# Side-chain packing between a helical minibinder and MraZ

The site on MraZ, a transcriptional regulator from Eubacteriales, posed a problem of mixed chemistry. Leucines, methionines and phenylalanines lay among charged and polar groups, spread over helices, strands and loops. A binder had to cover the nonpolar surface without burying polar groups that would be left with no partner.

The target sequence was: MLTGEYSHSIDAKGRLIIPSKIRDELGEQFAVTKGLDGCLLLYPEDSWEAFTMKLQSLPSSNSKSRKLQRFFLGGALVTEFDKQGRILLPANLLEFAGMQKEADAVVVGVGNHAEIWSSSKWEENNSFDDIEDVAEEMGNMGLDF

The starting design, a 63-residue minibinder, was: SPSPEERARRRAGFFAELREDVEFIRELKASMRAAGFSEDETQDFATMLFRAFLRAAKRKYLS

Structure prediction before any mutation:
């Protein structure tokens, strides 16, 4: 189970140290893909297989399903750590996630995968503004699932 | 500063998008059940996707 929140700088070559607790859970090979809210996702091999099985079960008649499949699968790569416990983040993934070389990133374990965020996006997504109003309004509109 | 009318328009767009997202999530849950996923697996996946949809809609309409 992946847990914890950690902060490290991306180095000049686009490499990021992944905390040993997260590395231990990811294993020797793991998947990196894009997250819908502008982060990167790190999946252990078994969790990646489970995630892709769920993606393939999406309603095939809905174009949103195909867009999600292309987004997650088309942007994915299977990779491994170097000897110092770092991952190389290709330029396209850095650009997608709004991360810059020599800037800080946040690595967070969220159960069956981990997320990597730019520090600025992490602060934006964890700010508490109007979340309670949204939840109340959704309830009033019958928007549950 | 935006007018009350403009704020109301943005809020209406936000909830219209959330309604579409909820309709997709309901359809997704039906498809996952038909594929044999448990209710817990189905709900966890649906919730994960919806959290991401919610944050994206907030950036689009309420930022």
């Amino acid at each position: 189970m992946l847990t914890g929140e950690y902060s490290h700088s991306i180095d000049a070559k686009g490499r990021l140290i992944i905390p040993s607790k997260i590395r231990d859970e990811l294993g020797e090979q793991f998947a990196v893909t894009k997250g819908l809210d502008g982060c990167l996702l790190l999946y252990p091999e078994d969790s990646w297989e489970a995630f892709t099985m769920k993606l393939q079960s999406l309603p095939s008649s809905n174009s949103k399903s195909r867009k999600l499949q292309r987004f997650f699968l088309g942007g994915a790569l299977v990779t491994e750590f170097d000897k110092q416990g770092r991952i190389l983040l290709p330029a396209n993934l850095l650009e997608f996630a709004g991360m810059q070389k020599e800037a800080d990133a946040v690595v967070v374990g969220v159960g069956n995968h981990a997320e990597i965020w730019s520090s600025s996006k992490w602060e934006e997504n964890n700010s508490f503004d109007d979340i309670e109003d949204v939840a109340e309004e959704m309830g009033n509109m019958g928007l549950d699932f | 500063s935006p007018s009350p009318e403009e704020r109301a328009r943005r809020r209406a767009g936000f909830f219209a998008e959330l309604r579409e997202d909820v309709e997709f999530i309901r359809e997704l849950k039906a498809s996952m059940r038909a594929a044999g996923f448990s209710e817990d697996e189905t709900q966890d996946f649906a919730t994960m996707l919806f959290r991401a949809f919610l944050r994206a809609a907030k950036r689009k309409y309420l930022s």

All structures and binding outcomes described here came from computational prediction, and none was measured experimentally. Each step altered the best design so far, called the current lead, and was judged against it.

## Around the target's Phe51 and Pro59

As far as predicted binding went, the first substitution, F45L, was severely detrimental. Phe45, in the binder's second helix, had rested against the target's Phe51 and Lys54. The variant could not be placed reliably, so its contacts were unknown, but leucine may have been too small to replace the ring.

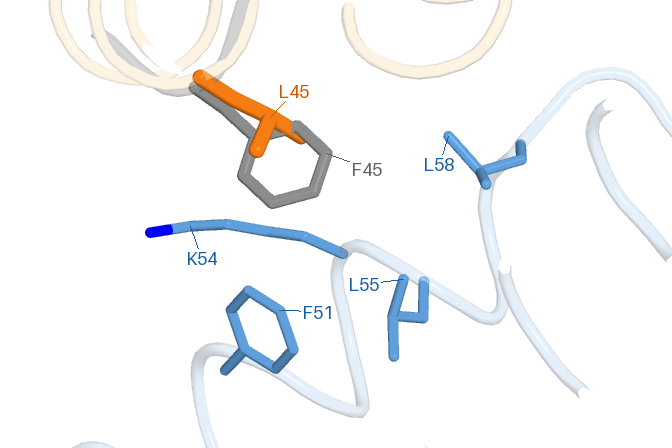
F45L overlaid on the earlier pose near target Phe51 and Lys54, with the old side chain gray, the new one orange and target residues blue. Dashes in these pictures mark polar contacts in a single prediction; the text counts only contacts that most of the models share.

Carrying F24I+F53L, the binder was expected to attach far less firmly. Its Phe24, in the first helix, had covered target Asn62, Lys64, Ser65 and Leu68, while its Phe53, in the second, met Leu36 and Leu68. No dependable pose emerged. Removing both rings probably left target Leu68 poorly covered, though neither substitution could be blamed individually.

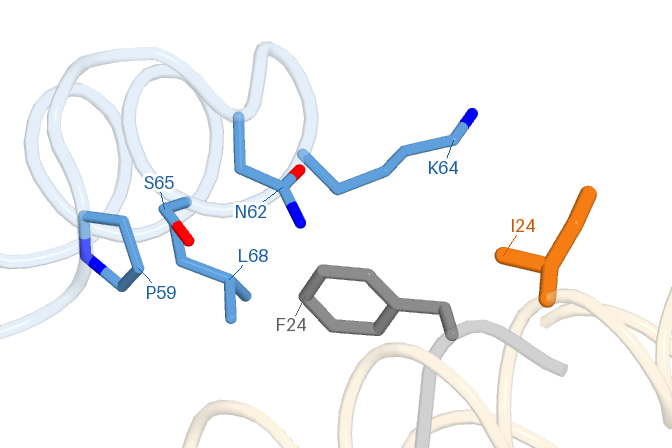
F24I beside target Asn62, Lys64, Ser65 and Leu68.

With S31H, the modelled complex appeared much less stable than the current lead, and its arrangement was uncertain. Ser31, in the binder's first helix, had sat against target Pro59, where an imidazole ring plausibly lacked room. The starting design therefore remained the lead.

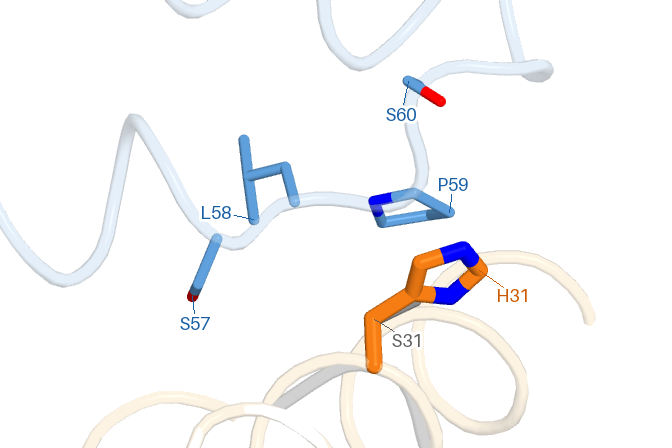
S31H overlaid on the earlier pose near target Ser57, Leu58 and Pro59.

## The target's terminal Phe145 and its Phe51 patch

The I25L variant was predicted to be a stronger binder and became the current lead. Both side chains touched target Phe145 from the first helix, but moving the branch away from the backbone may have eased the fit, and leucine generally suits helices better. Elsewhere, binder Lys29 reached Phe145, binder Leu49 met target Leu68, and binder Lys58 formed a salt bridge with target Asp130.

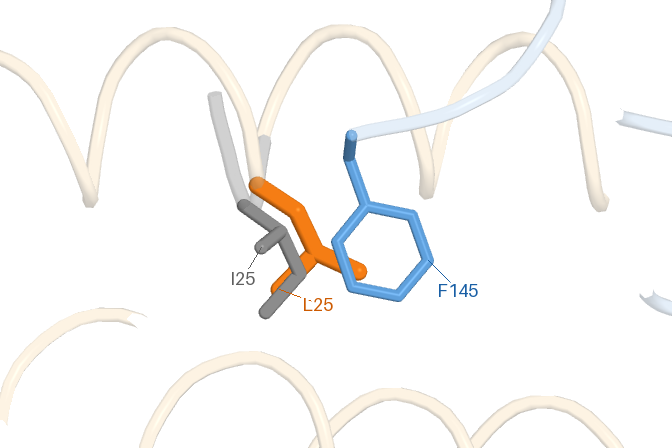
I25L beside target Phe145.

M48F boosted computed binding further and was also retained. Met48, in the binder's second helix, had only grazed target Phe51, whereas phenylalanine packed against both Phe51 and His113. A rigid ring presumably filled this aromatic patch better than a flexible thioether. Binder Phe53 picked up contact with target Leu36, although binder Leu49 and Leu54 lost target Leu68 and Val134, respectively.

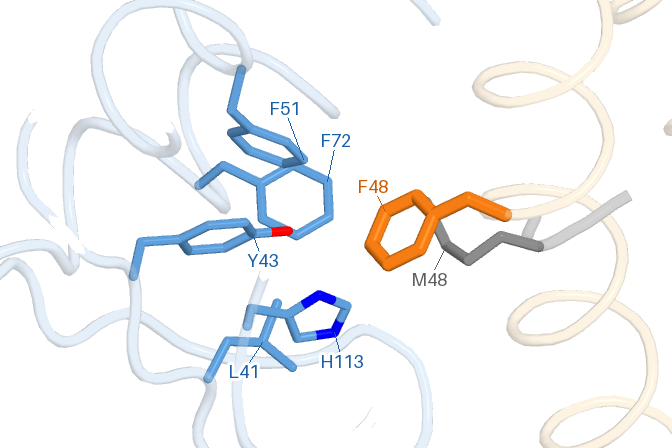
M48F among target Tyr43, Phe51, Phe72 and His113.

## The target's Phe51–Leu68 stretch and neighboring contacts

The predicted effect of F14L+E27M, both in the first helix, was unfavorable. Binder Leu14 failed to maintain the contact that phenylalanine had made with target Val134. Binder Met27 still touched target Pro59 and Asn62 but lacked glutamate's hydrogen bond to Asn62. Either loss could have mattered, as could the separation of binder Ser31 from Pro59 and binder Phe37 from target Ser57.

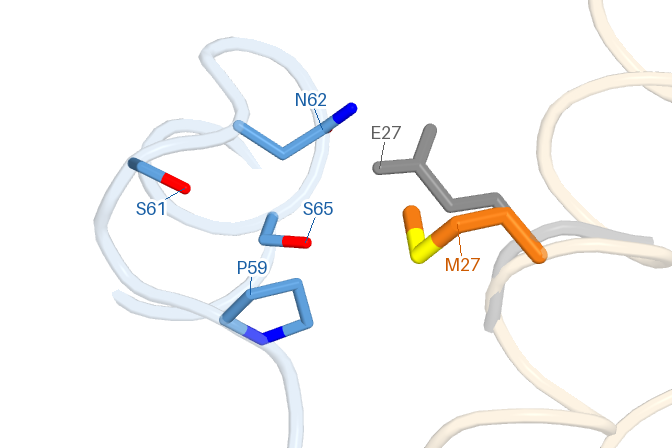
E27M near target Pro59 and Asn62.

For modelled binding, F24Y+L28K was highly detrimental and yielded no trustworthy pose. It added a hydroxyl to the binder's ring near target Ser65 and put a charge where binder Leu28 had packed against target Leu58. Burying a charge is costly, but this step alone could not separate the two substitutions.

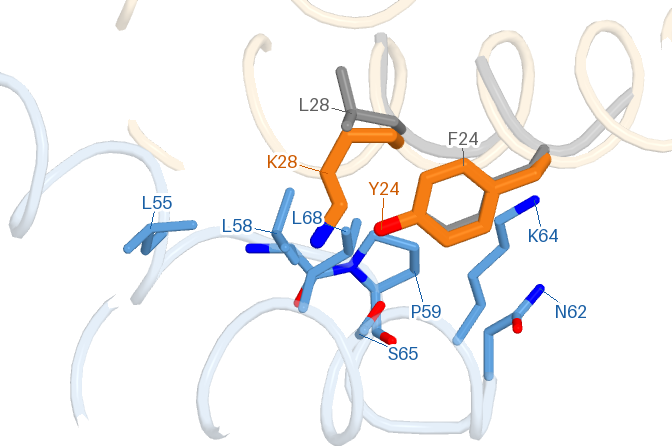
F24Y+L28K overlaid on the earlier pose near target Leu58, Lys64, Ser65 and Leu68.

Carrying F37L+L49I, the binder was predicted to hold on less firmly. Phe37, in the loop between its helices, had spanned target Met53, Lys54 and Ser57, while leucine reached only Lys54. In the second helix, binder Ile49 met target Leu68, where leucine had merely brushed Leu36 and Phe72. Binder Arg26, Phe48 and Phe53 also lost packing contacts, so the cost could not be traced to one position.

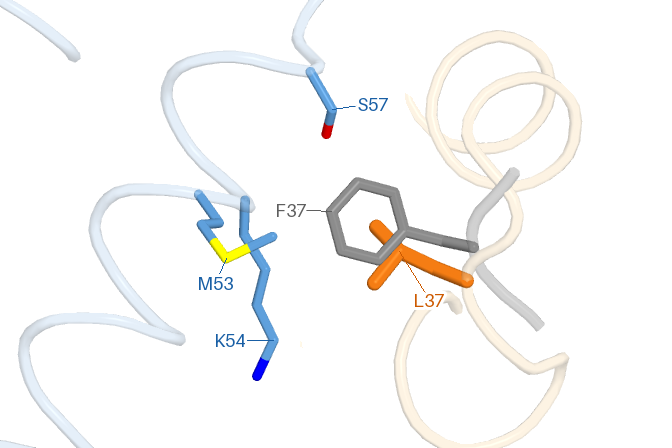
F37L beside target Met53, Lys54 and Ser57.

With S31T+F50I, the computed complex appeared less stable than the current lead. Threonine preserved both serine's Pro59 contact and the hydrogen bond it by then made to the backbone of target Ser57. In the second helix, binder Ile50 kept target Phe145 but gave up Met138. Binder Phe15 also left Met138, and binder Arg26 lost its salt bridge to target Asp144. These losses may have outweighed new packing by binder Phe48 and Leu54, though neither substitution was isolated.

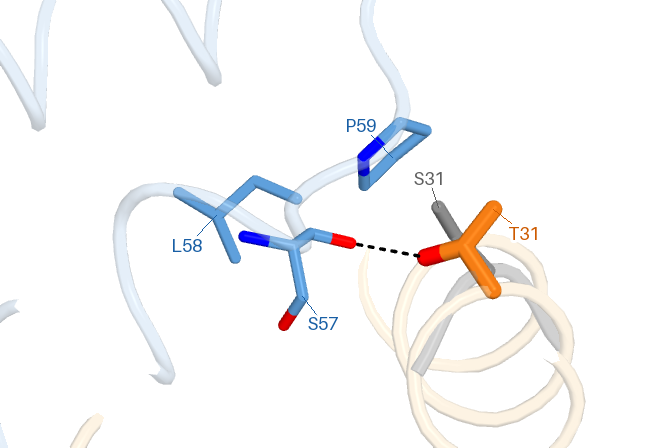
S31T beside target Ser57, Leu58 and Pro59.

The variant with F24Y alone was a stronger predicted binder and became the current lead. Tyrosine lost contact with target Pro59 but kept Asn62, Lys64, Ser65 and Leu68, and added a hydrogen bond to Ser65. A ring with a polar tip seemed well matched to this partly polar surface. The result also implicated L28K in the earlier pair's poor showing.

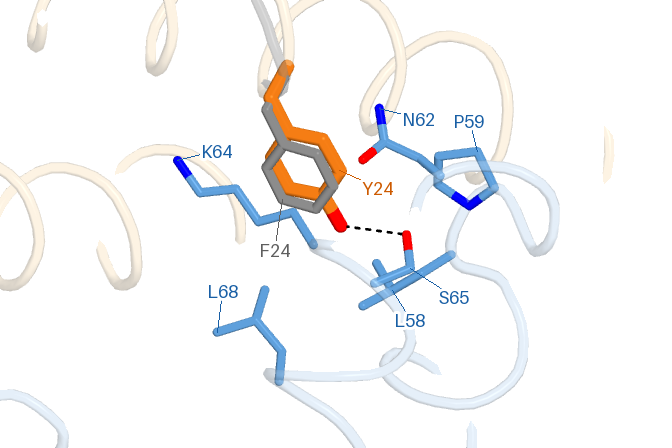
F24Y among target Asn62, Lys64, Ser65 and Leu68.

F45W reduced modelled binding, even though tryptophan retained target Phe51 and Lys54 and additionally reached Leu55. The contacts did not explain the decline. Since leucine had also fared badly, the site appeared to prefer the size and shape of phenylalanine.

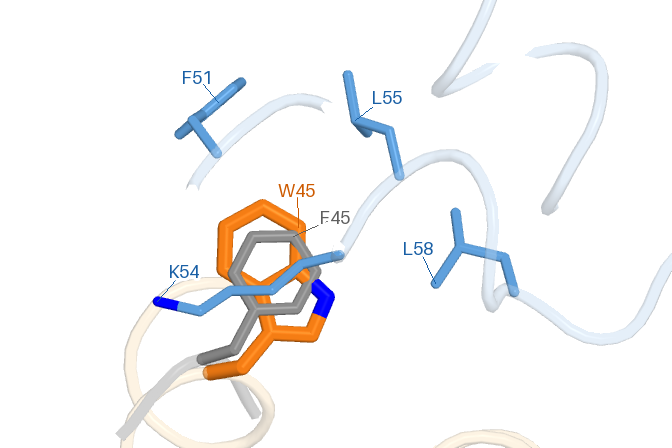
F45W near target Phe51, Lys54 and Leu55.

The computed effect of S31Q was unfavorable. Glutamine still touched target Pro59 but lost the hydrogen bond to the Ser57 backbone, and binder Phe37 lost Ser57 too. Every replacement tried here was larger than serine and appeared in a poorer design, suggesting a tight space.

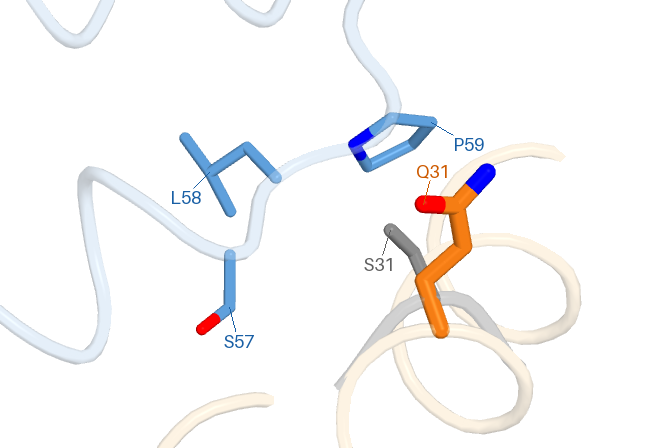
S31Q beside target Ser57 and Pro59.

## The second helix and the connecting loop

As far as predicted binding went, R55L was essentially neutral and was not adopted. Binder Arg55 had packed against target Asp37 and Asn125 and hydrogen-bonded to the latter, while leucine kept only Asp37. The hydrogen bond may have been worth little because water competed for it.

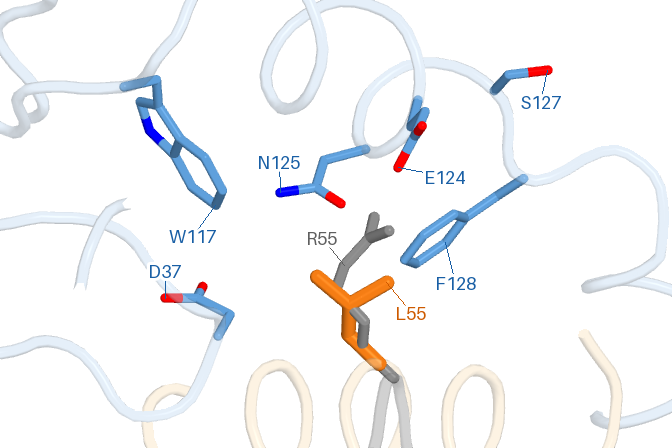
R55L near target Asp37 and Asn125.

Carrying A46P, the binder was expected to attach less firmly. Proline touched target Phe145 as alanine had, but it lacks a backbone amide hydrogen and probably strained the second helix. Nearby contacts shifted, with binder Leu28 replacing Ser31 against target Pro59 and binder Glu41 meeting target Lys54.

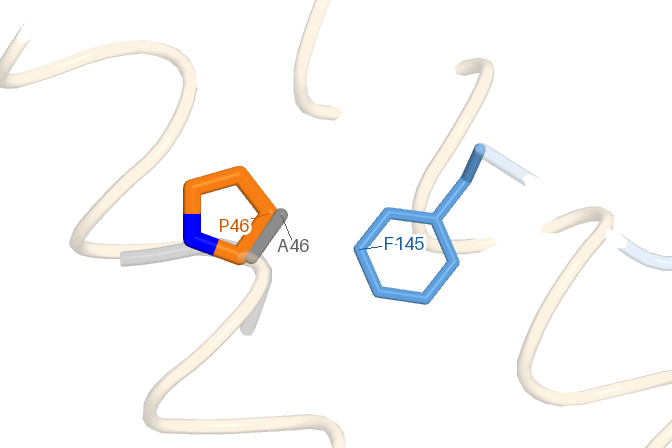
A46P beside target Phe145.

With F37Y+A52G, the modelled complex appeared more stable than the current lead, and both substitutions were kept. The contacts offered no explanation. Binder Tyr37 held target Lys54 but not Met53 or Ser57, and binder Gly52 only skimmed target Leu36 and Asp37, where alanine had packed against Leu36. Neither substitution could be credited alone. The gain did suggest that losing Met53 and Ser57 had not by itself accounted for the cost of F37L+L49I.

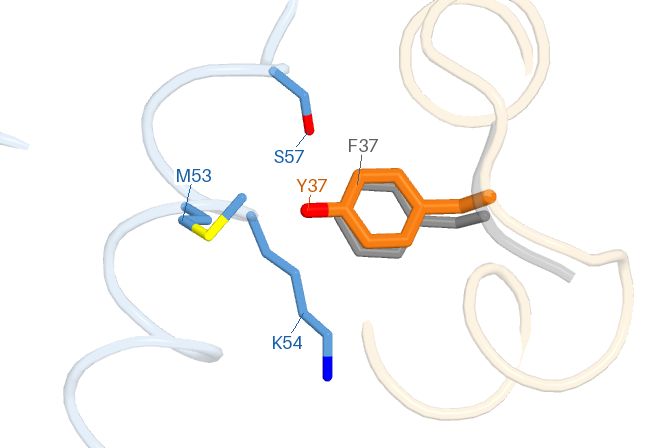
F37Y near target Met53, Lys54 and Ser57.

The Q43W variant was predicted to be a roughly equivalent binder and was not retained. Like glutamine, tryptophan hardly reached target Phe145, so its bulk apparently found little to cover. Binder Val22 gained contact with target Asp144, and binder Leu54 with target Ile131, without evident benefit.

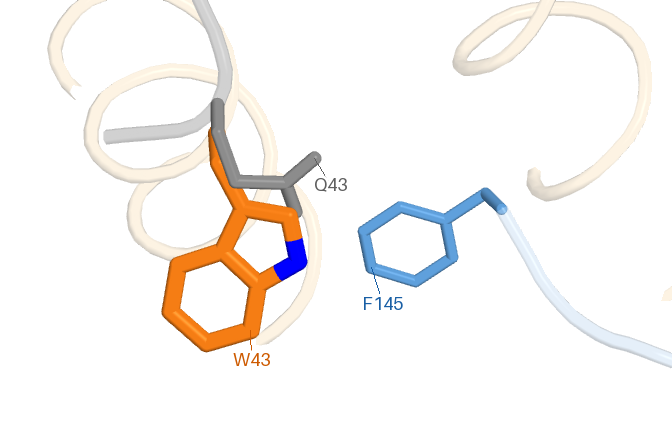
Q43W near target Phe145.

## The assembled interface

The best design combined F24Y+I25L+F37Y+M48F+A52G. It was predicted to bind far better than the starting design, and its interface was modelled with confidence.

Its sequence was: SPSPEERARRRAGFFAELREDVEYLRELKASMRAAGYSEDETQDFATFLFRGFLRAAKRKYLS

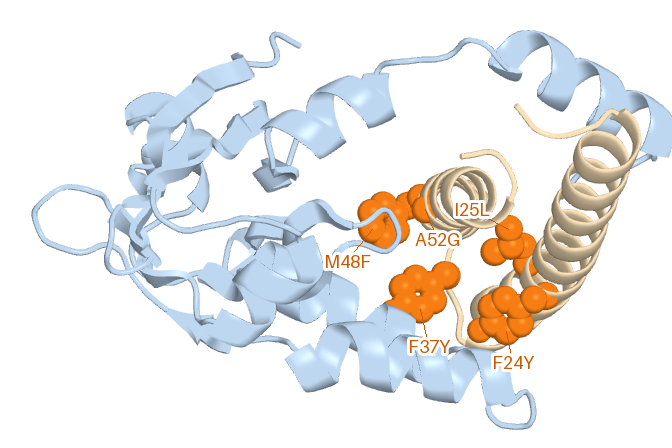
The whole final complex, with the target pale blue, the binder pale orange and side chains differing from the start as orange spheres.

The predictions favored a nonpolar core rich in rings. Binder Phe45 and Phe48 covered target Phe51, binder Phe53 met target Leu36 and Leu68, and binder Leu28 packed against target Leu58. Binder Leu25 and Phe50 held target Phe145, while binder Phe14, Leu18 and Phe50 covered target Val134 and Met138, although several of these positions were varied only in pairs or not at all.

Among polar contacts, the predictions favored binder Tyr24 bonding to target Ser65 and a small serine at binder position 31 against the Ser57 backbone. Binder Asp21, Arg26 and Glu27 paired with target Lys64, Asp144 and Asn62, respectively. Binder Tyr37 and Gly52 were favored as a pair, and positions 43 and 55 tolerated the changes tried. The predictions argued against shrinking the core rings, enlarging binder position 31 or 45, placing a charge at 28, or introducing proline at 46.